Scientist: The target is a toxin from Bacteroidota, possibly just one domain of it: MATKDEVESFLAELHAKLKIRDVIYKPRGKNQQTLLDLEITSLQRTKEIESLTVSDYSEGPLDEILDKGTDMWVFGINIKGKEVYIKLSKGIPDGPVICHSFHVAEHKMKYPFKK

The starting binder is a nanobody, numbered sequentially along its chain: QVQLQESGGGLVQAGGSLRLSCAASGTIFRVLLSGWYRQAPGKQREWVAGIDIIGEIDYADFVKGRFTISRDNAKNTVFLQMNSLKPEDTAVYYCNREFYSGGQVIGPWGKGTQVTVSS

Predicted starting complex, target first:
């Protein structure tokens, strides 16, 4: 579980990187089906990621030692009344941001820094 | 602006094969994600297969082992090879692709191609 300062640092790096790098969206069925089910666009998905705040933090960094790159961080947001699970890696320093998950949450999420 | 054109649909008997193509035209800086979707009458549109910018692929469970997504980046085209077709595969098949164009991510849809599988 990260501290608030660690989440703020991750988000600062993520948001800075999003200004100059692409996002790789993994082609998982839950992710794409969520866009269909919620009737949201690819642009809206990108804007939601760009707008994440510390209040949206749920958990991480997750154990991803097997991938040897960057830790995975989990956020949650509400879109059209549904809780959406978002899992991101900021990527290697000069590489793209990776969106591993963007789908309706299967379980209720916790938000340590939400008031 | 970017336009998508699907082709390759048609009528085929069960057990047969079809190959769908989705060609993109217009100004494209990068292709981020490409996917195939289908919609049968009276049903919601559902995801079938996807391929991302680095070539990673995934499939819906109901088509695994029968369908193969692929792409030709030089022609800005994505394909869906459909083998061992079943009557329940009957649907309009849509291509949707995500592009970086004009400083924004856009996600146009094709108009669809009908696939009909007779028993």
């Amino acid at each position: 579980m990260a501290t608030k300062d660690e989440v703020e640092s991750f988000l600062a790096e993520l948001h800075a990187k999003l200004k100059i790098r692409d996002v790789i969206y993994k082609p998982r069925g839950k992710n794409q089906q969520t866009l269909l089910d919620l009737e949201i666009t690819s642009l809206q998905r990108t804007k939601e990621i760009e707008s994440l705040t510390v209040s949206d933090y749920s958990e991480g960094p997750l154990d991803e030692i097997l991938d040897k790159g960057t830790d995975m961080w989990v956020f949650g947001i509400n879109i059209k009344g549904k809780e959406v699970y978002i899992k991101l890696s900021k990527g290697i320093p000069d590489g793209p941001v990776i969106c591993h998950s963007f789908h309706v949450a299967e379980h209720k999420m916790k938000y340590p820094f939400k008031k | 602006q970017v336009q998508l054109q699907e082709s390759g649909g048609g009528l085929v008997q069960a057990g047969g094969s079809l190959r769908l193509s989705c060609a993109a035209s217009g100004t494209i800086f990068r292709v981020l994600l490409s996917g195939w979707y289908r919609q049968a009458p009276g049903k919601q549109r559902e995801w079938v297969a996807g391929i991302d910018i680095i070539g990673e692929i995934d499939y819906a469970d109901f088509v695994k082992g029968r369908f193969t997504i692929s792409r030709d980046n030089a022609k800005n085209t994505v394909f869906l090879q459909m083998n061992s077709l079943k009557p329940e595969d009957t649907a309009v098949y849509y291509c949707n692709r995500e592009f970086y164009s004009g400083g924004q991510v856009i996600g146009p849809w094709g108009k669809g191609t009908q696939v009909t599988v007779s028993s």

Where do they meet?

Colleague: Every structure and binding outcome here is predicted, and none comes from measurement. The site spans the toxin's strand and loop residues D22 to R28, and a largely helical surface from G29 to T46. The nanobody's CDR1 and CDR2 cover D22, I24, K26 and P27, while CDR3 reaches S42 and the toxin's R45. Framework residues Y37, R45, W47 and W109 meet the toxin's R28, G29, Q32, Q33 and L36.

Scientist: What does the first trial, L33K/D58Y, do?

Colleague: Predicted binding is greatly reduced. Originally, L33 in CDR1 rests against the toxin's P27 and Q32, and D58 in CDR2 also touches P27. The variant has no reliable pose. A charge replacing leucine or a bulky ring replacing aspartate could disturb that packing.

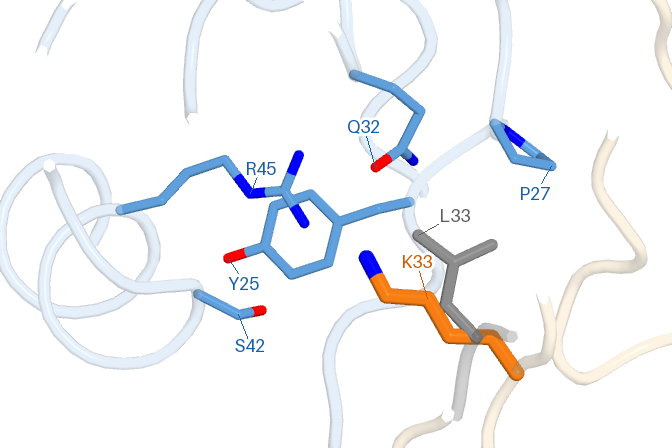
L33K near the toxin's P27 and Q32, with the old side chain gray, the new one orange and target residues blue. These views use one predicted model apiece and draw its polar contacts as dashes; some don't hold up in repeat predictions, and the text doesn't count them.

Scientist: And D52S/E98Q?

Colleague: The pair is predicted to destabilize the complex, and its pose is uncertain. D52 in CDR2 forms a salt bridge with the toxin's K26. E98 in CDR3 forms another with the toxin's R45 and hydrogen-bonds to S42. Both replacements are neutral, so lost charge pairing may contribute, though neither can be singled out.

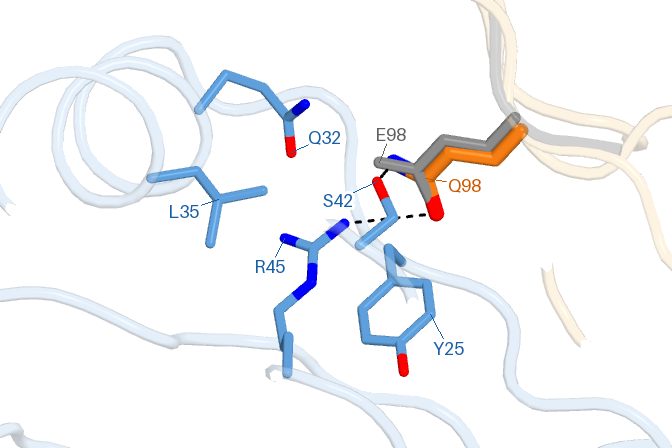
E98Q beside the toxin's S42 and R45.

Scientist: What about L33F/G50P?

Colleague: That is computed to be strongly unfavorable, with no dependable placement. G50 in CDR2 only grazes the toxin's P27, next to where L33 packs. Phenylalanine might crowd that spot, or proline might distort the nanobody's strand.

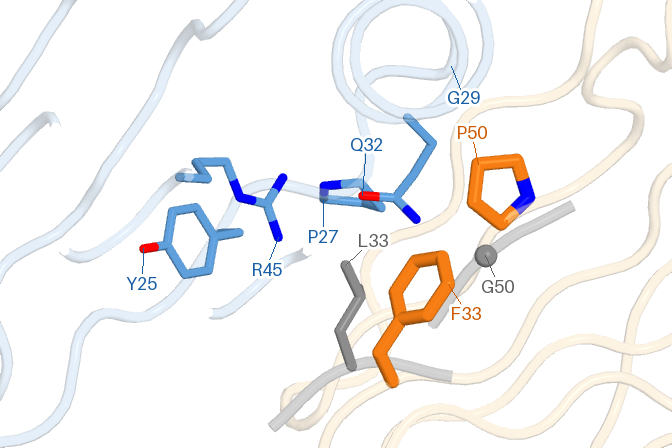
L33F/G50P around the toxin's P27, G29 and Q32.

Scientist: How does G50S/E98K fare?

Colleague: Predicted binding is about unchanged, but the nanobody sits differently. S50 packs against the toxin's P27, while K98 gives up glutamate's contacts with the toxin's S42 and R45 and just brushes I24. The new pose may compensate, so this doesn't show that lysine suits the original one. The starting design remains the current lead.

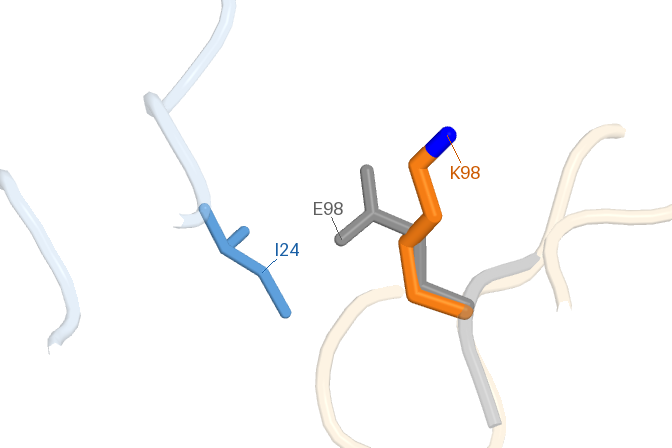
E98K and the toxin's I24, with the old binder laid onto the new pose.

Scientist: What happens with G50W/G107Y?

Colleague: Predicted binding is sharply reduced, and no convincing pose emerges. G50 lies just off the toxin's P27, and G107 in CDR3 just off S42. Either large ring could need more room than glycine's position offers.

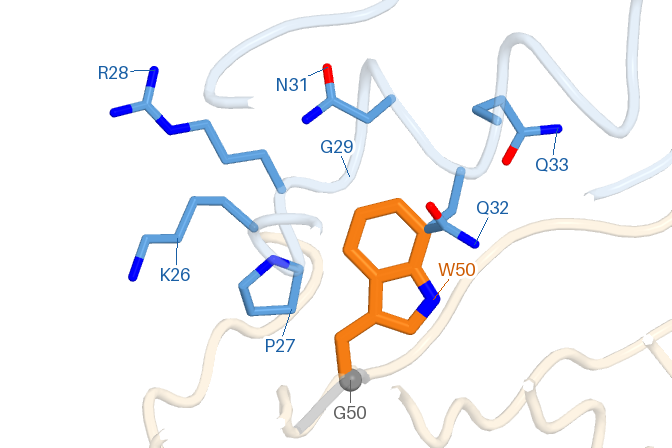
G50W near the toxin's P27, R28 and G29, with the variant laid onto the earlier pose.

Scientist: And E98Y alone?

Colleague: It is predicted to destabilize the complex severely, leaving the pose unresolved. Tyrosine is bulkier than glutamate and cannot replace its salt bridge to the toxin's R45. I infer that the original pose favors an acid here, since the lysine variant holds up only in another arrangement.

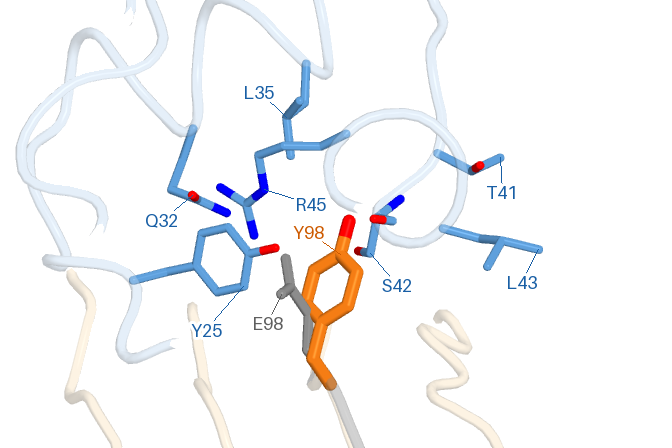
E98Y near the toxin's S42 and R45, with the variant laid onto the earlier pose.

Scientist: What comes of L33W/E56Y?

Colleague: The computed effect is very unfavorable, without a trustworthy pose. Tryptophan may overfill leucine's space by the toxin's P27 and Q32, while tyrosine removes the charge that pairs E56, in CDR2, with the toxin's K26. Either could be responsible.

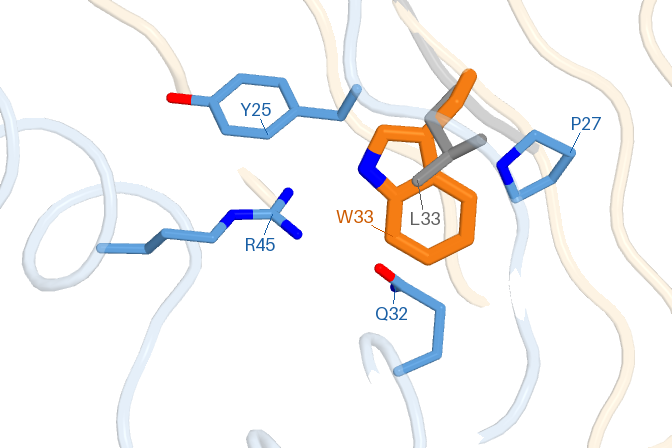
L33W near the toxin's P27 and Q32, with the variant laid onto the earlier pose.

Scientist: How about R30Y/V105F?

Colleague: Predicted binding is reduced. In CDR1, R30 packs and forms a salt bridge with the toxin's D22, which Y30 scarcely reaches. In CDR3, F105 lies against the toxin's T46 instead of valine's partner, S42. The nanobody's D58 also loses P27. The missing salt bridge is a plausible cause, but it isn't isolated.

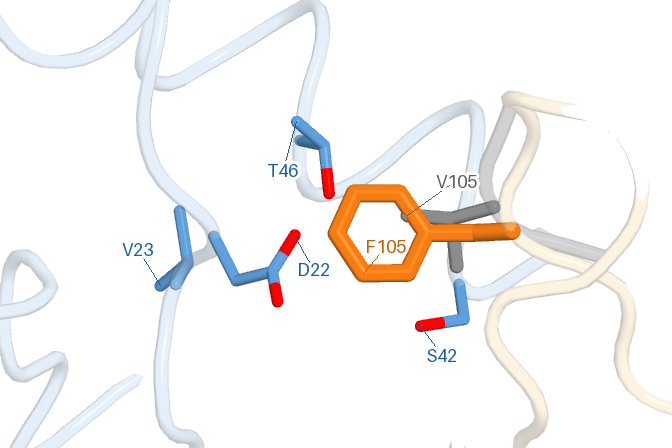
V105F near the toxin's S42 and T46.

Scientist: And V105A?

Colleague: Predicted binding is essentially unchanged. Alanine keeps only a faint touch on the toxin's S42, suggesting that valine's packing there contributes little. The substitution isn't kept.

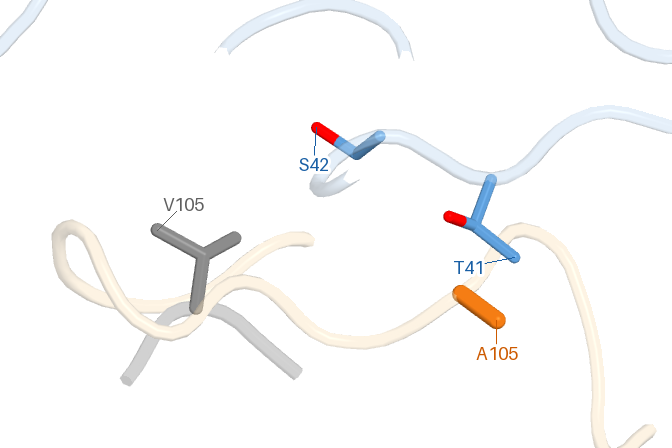
V105A by the toxin's T41 and S42, with the old binder laid onto the new pose.

Scientist: What does V105L/G107D do?

Colleague: Predicted binding is improved, and this becomes the current lead. L105 lightly touches the toxin's S42, L43 and T46. D107 packs against T41 and S42 and hydrogen-bonds to the S42 backbone, which glycine hardly approaches. Elsewhere, the nanobody's Y100 gains a hydrogen bond to D22, while D58 loses P27. Aspartate accepting a backbone hydrogen bond could explain the gain, though leucine may share the credit.

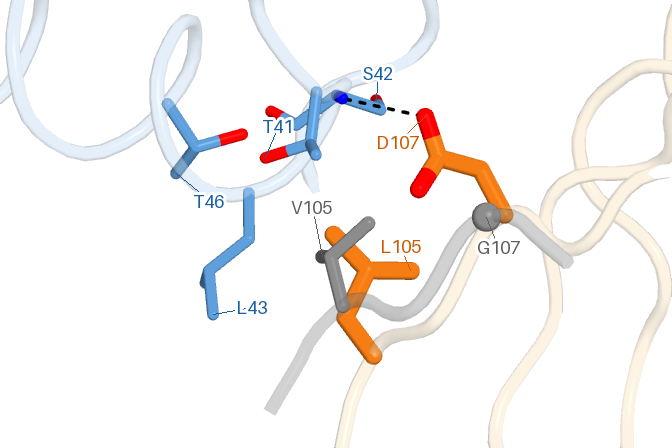
V105L/G107D beside the toxin's T41, S42, L43 and T46.

Scientist: On that background, what about L33I?

Colleague: It is computed to be unfavorable. Both residues pack against the toxin's P27 and Q32, so the contacts don't explain it. Isoleucine branches closer to the backbone, and this position may be sensitive to shape.

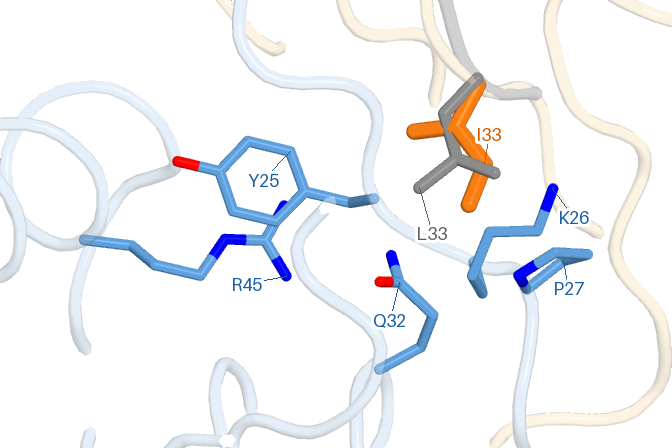
L33I next to the toxin's P27 and Q32.

Scientist: And E56D?

Colleague: It is predicted to stabilize the complex and joins the current lead. Both acids pack and form a salt bridge with the toxin's K26, but glutamate also comes close to the toxin's negatively charged D67. The shorter aspartate seems to keep the attraction while escaping the repulsion.

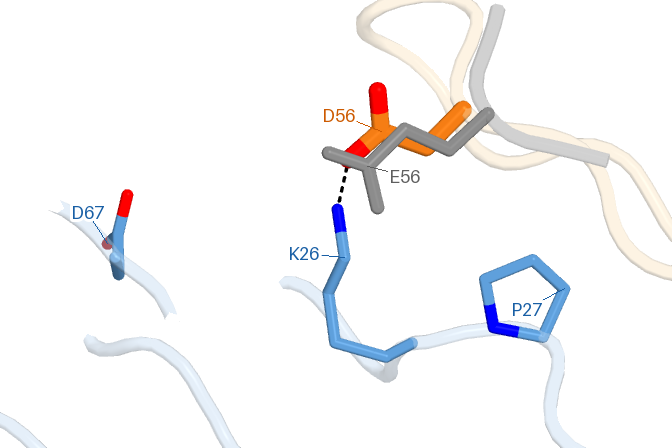
E56D with the toxin's K26, P27 and D67.

Scientist: What about D107E?

Colleague: Predicted binding is reduced, so aspartate stays. Glutamate retains the packing on the toxin's T41 and S42 and the backbone hydrogen bond, leaving no obvious explanation. Perhaps its longer, more flexible chain costs more to hold in place.

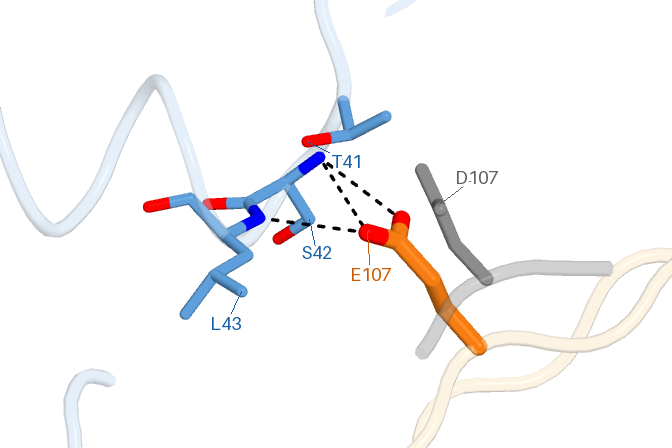
D107E beside the toxin's T41, S42 and L43.

Scientist: How does D52N/Y100T turn out?

Colleague: Predicted binding is improved, and both substitutions enter the current lead. In the previous lead, D52 packs on the toxin's I24 and P27 and pairs with K26. N52 trades those contacts for a hydrogen bond to the Y25 backbone. Position 100 in CDR3 only skims the toxin's D22, before and after. Asparagine's amide can donate a hydrogen bond, and the nanobody's D56 is still there to pair with K26. That may explain the gain, but threonine's share is unknown.

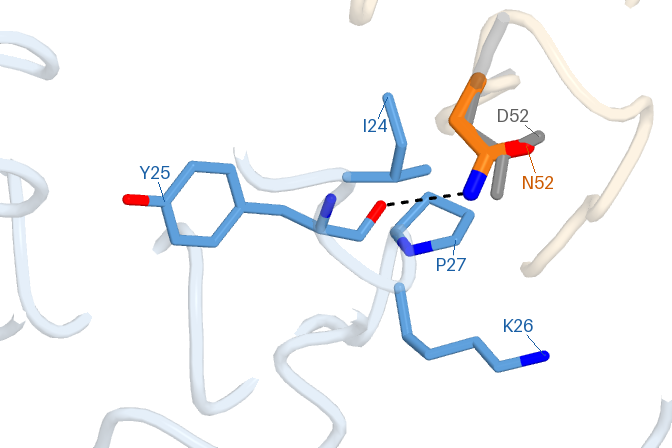
D52N near the toxin's I24, Y25, K26 and P27.

Scientist: And F99V/Q104L?

Colleague: The computed effect is roughly neutral, and the pair isn't kept. Neither CDR3 position touches the toxin consistently, before or after. The nanobody's E98 gains packing on the toxin's Y25, while Y37 loses packing on Q32.

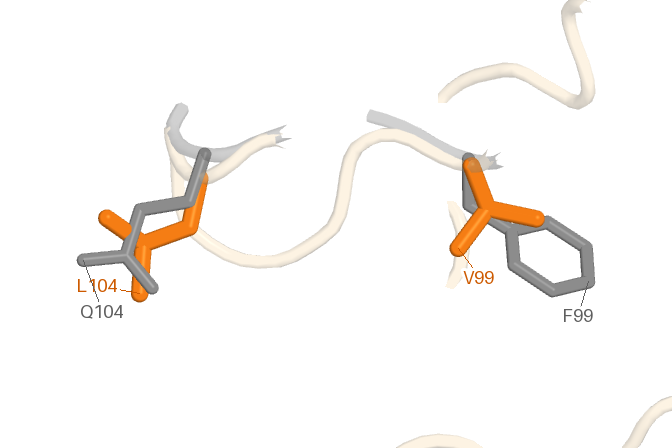
F99V/Q104L, with no target residue close enough to draw.

Scientist: What about I28S?

Colleague: Predicted binding is about the same, so the current lead stands. Neither side chain at this CDR1 position makes lasting contact with the toxin. The nanobody's N52 picks up packing on I24, without evident benefit.

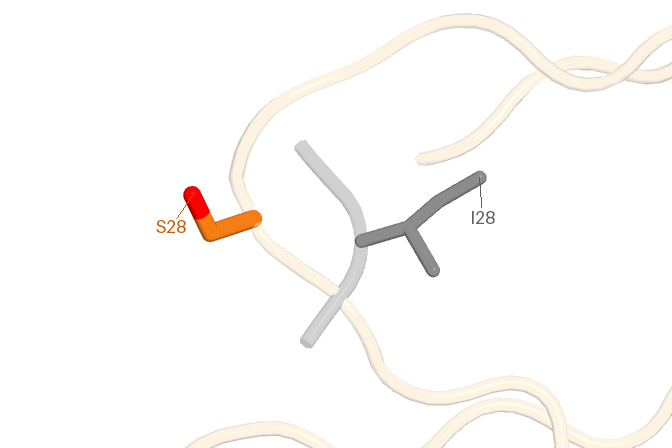
I28S, with no target residue near enough to show.

Scientist: Which design is best overall?

Colleague: The one carrying D52N/E56D/Y100T/V105L/G107D. Its predicted binding is greatly improved over the start, and its interface is modelled with confidence.

Its sequence is: QVQLQESGGGLVQAGGSLRLSCAASGTIFRVLLSGWYRQAPGKQREWVAGINIIGDIDYADFVKGRFTISRDNAKNTVFLQMNSLKPEDTAVYYCNREFTSGGQLIDPWGKGTQVTVSS

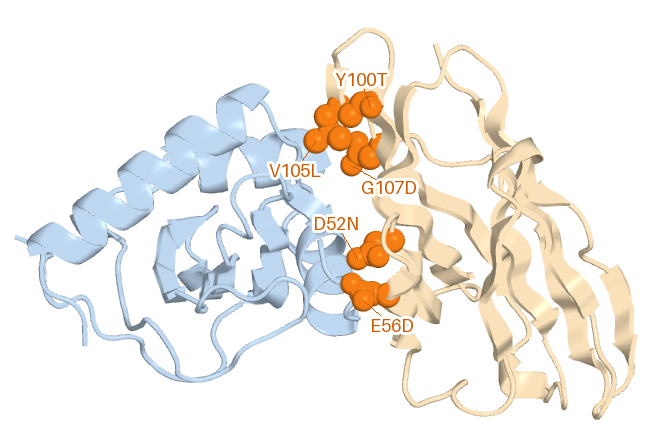
The whole final complex, with the target pale blue, the binder pale orange and side chains that differ from the start as orange spheres.

Scientist: So what does this target want from a binder?

Colleague: The predictions favor matched charges: the nanobody's R30 against the toxin's D22, E98 against R45, and a short acid at 56 that reaches K26 while avoiding D67. They also favor compact polar side chains that hydrogen-bond to the toxin's backbone, N52 at Y25 and D107 at S42, although each arrives with another substitution.

Leucine is preferred at the nanobody's position 33, against the toxin's P27. Framework residues Y37, R45, W47 and W109 hold the surface around the toxin's Q32, Q33 and L36, but their tolerance is untested. Nanobody positions 28, 99 and 104 appear permissive, and 105 accepts alanine or leucine.

The predictions argue against tyrosine at 98, isoleucine at 33 and glutamate at 56 or 107. Large rings at 33, 50 or 107 also look risky, though that evidence comes only from paired substitutions.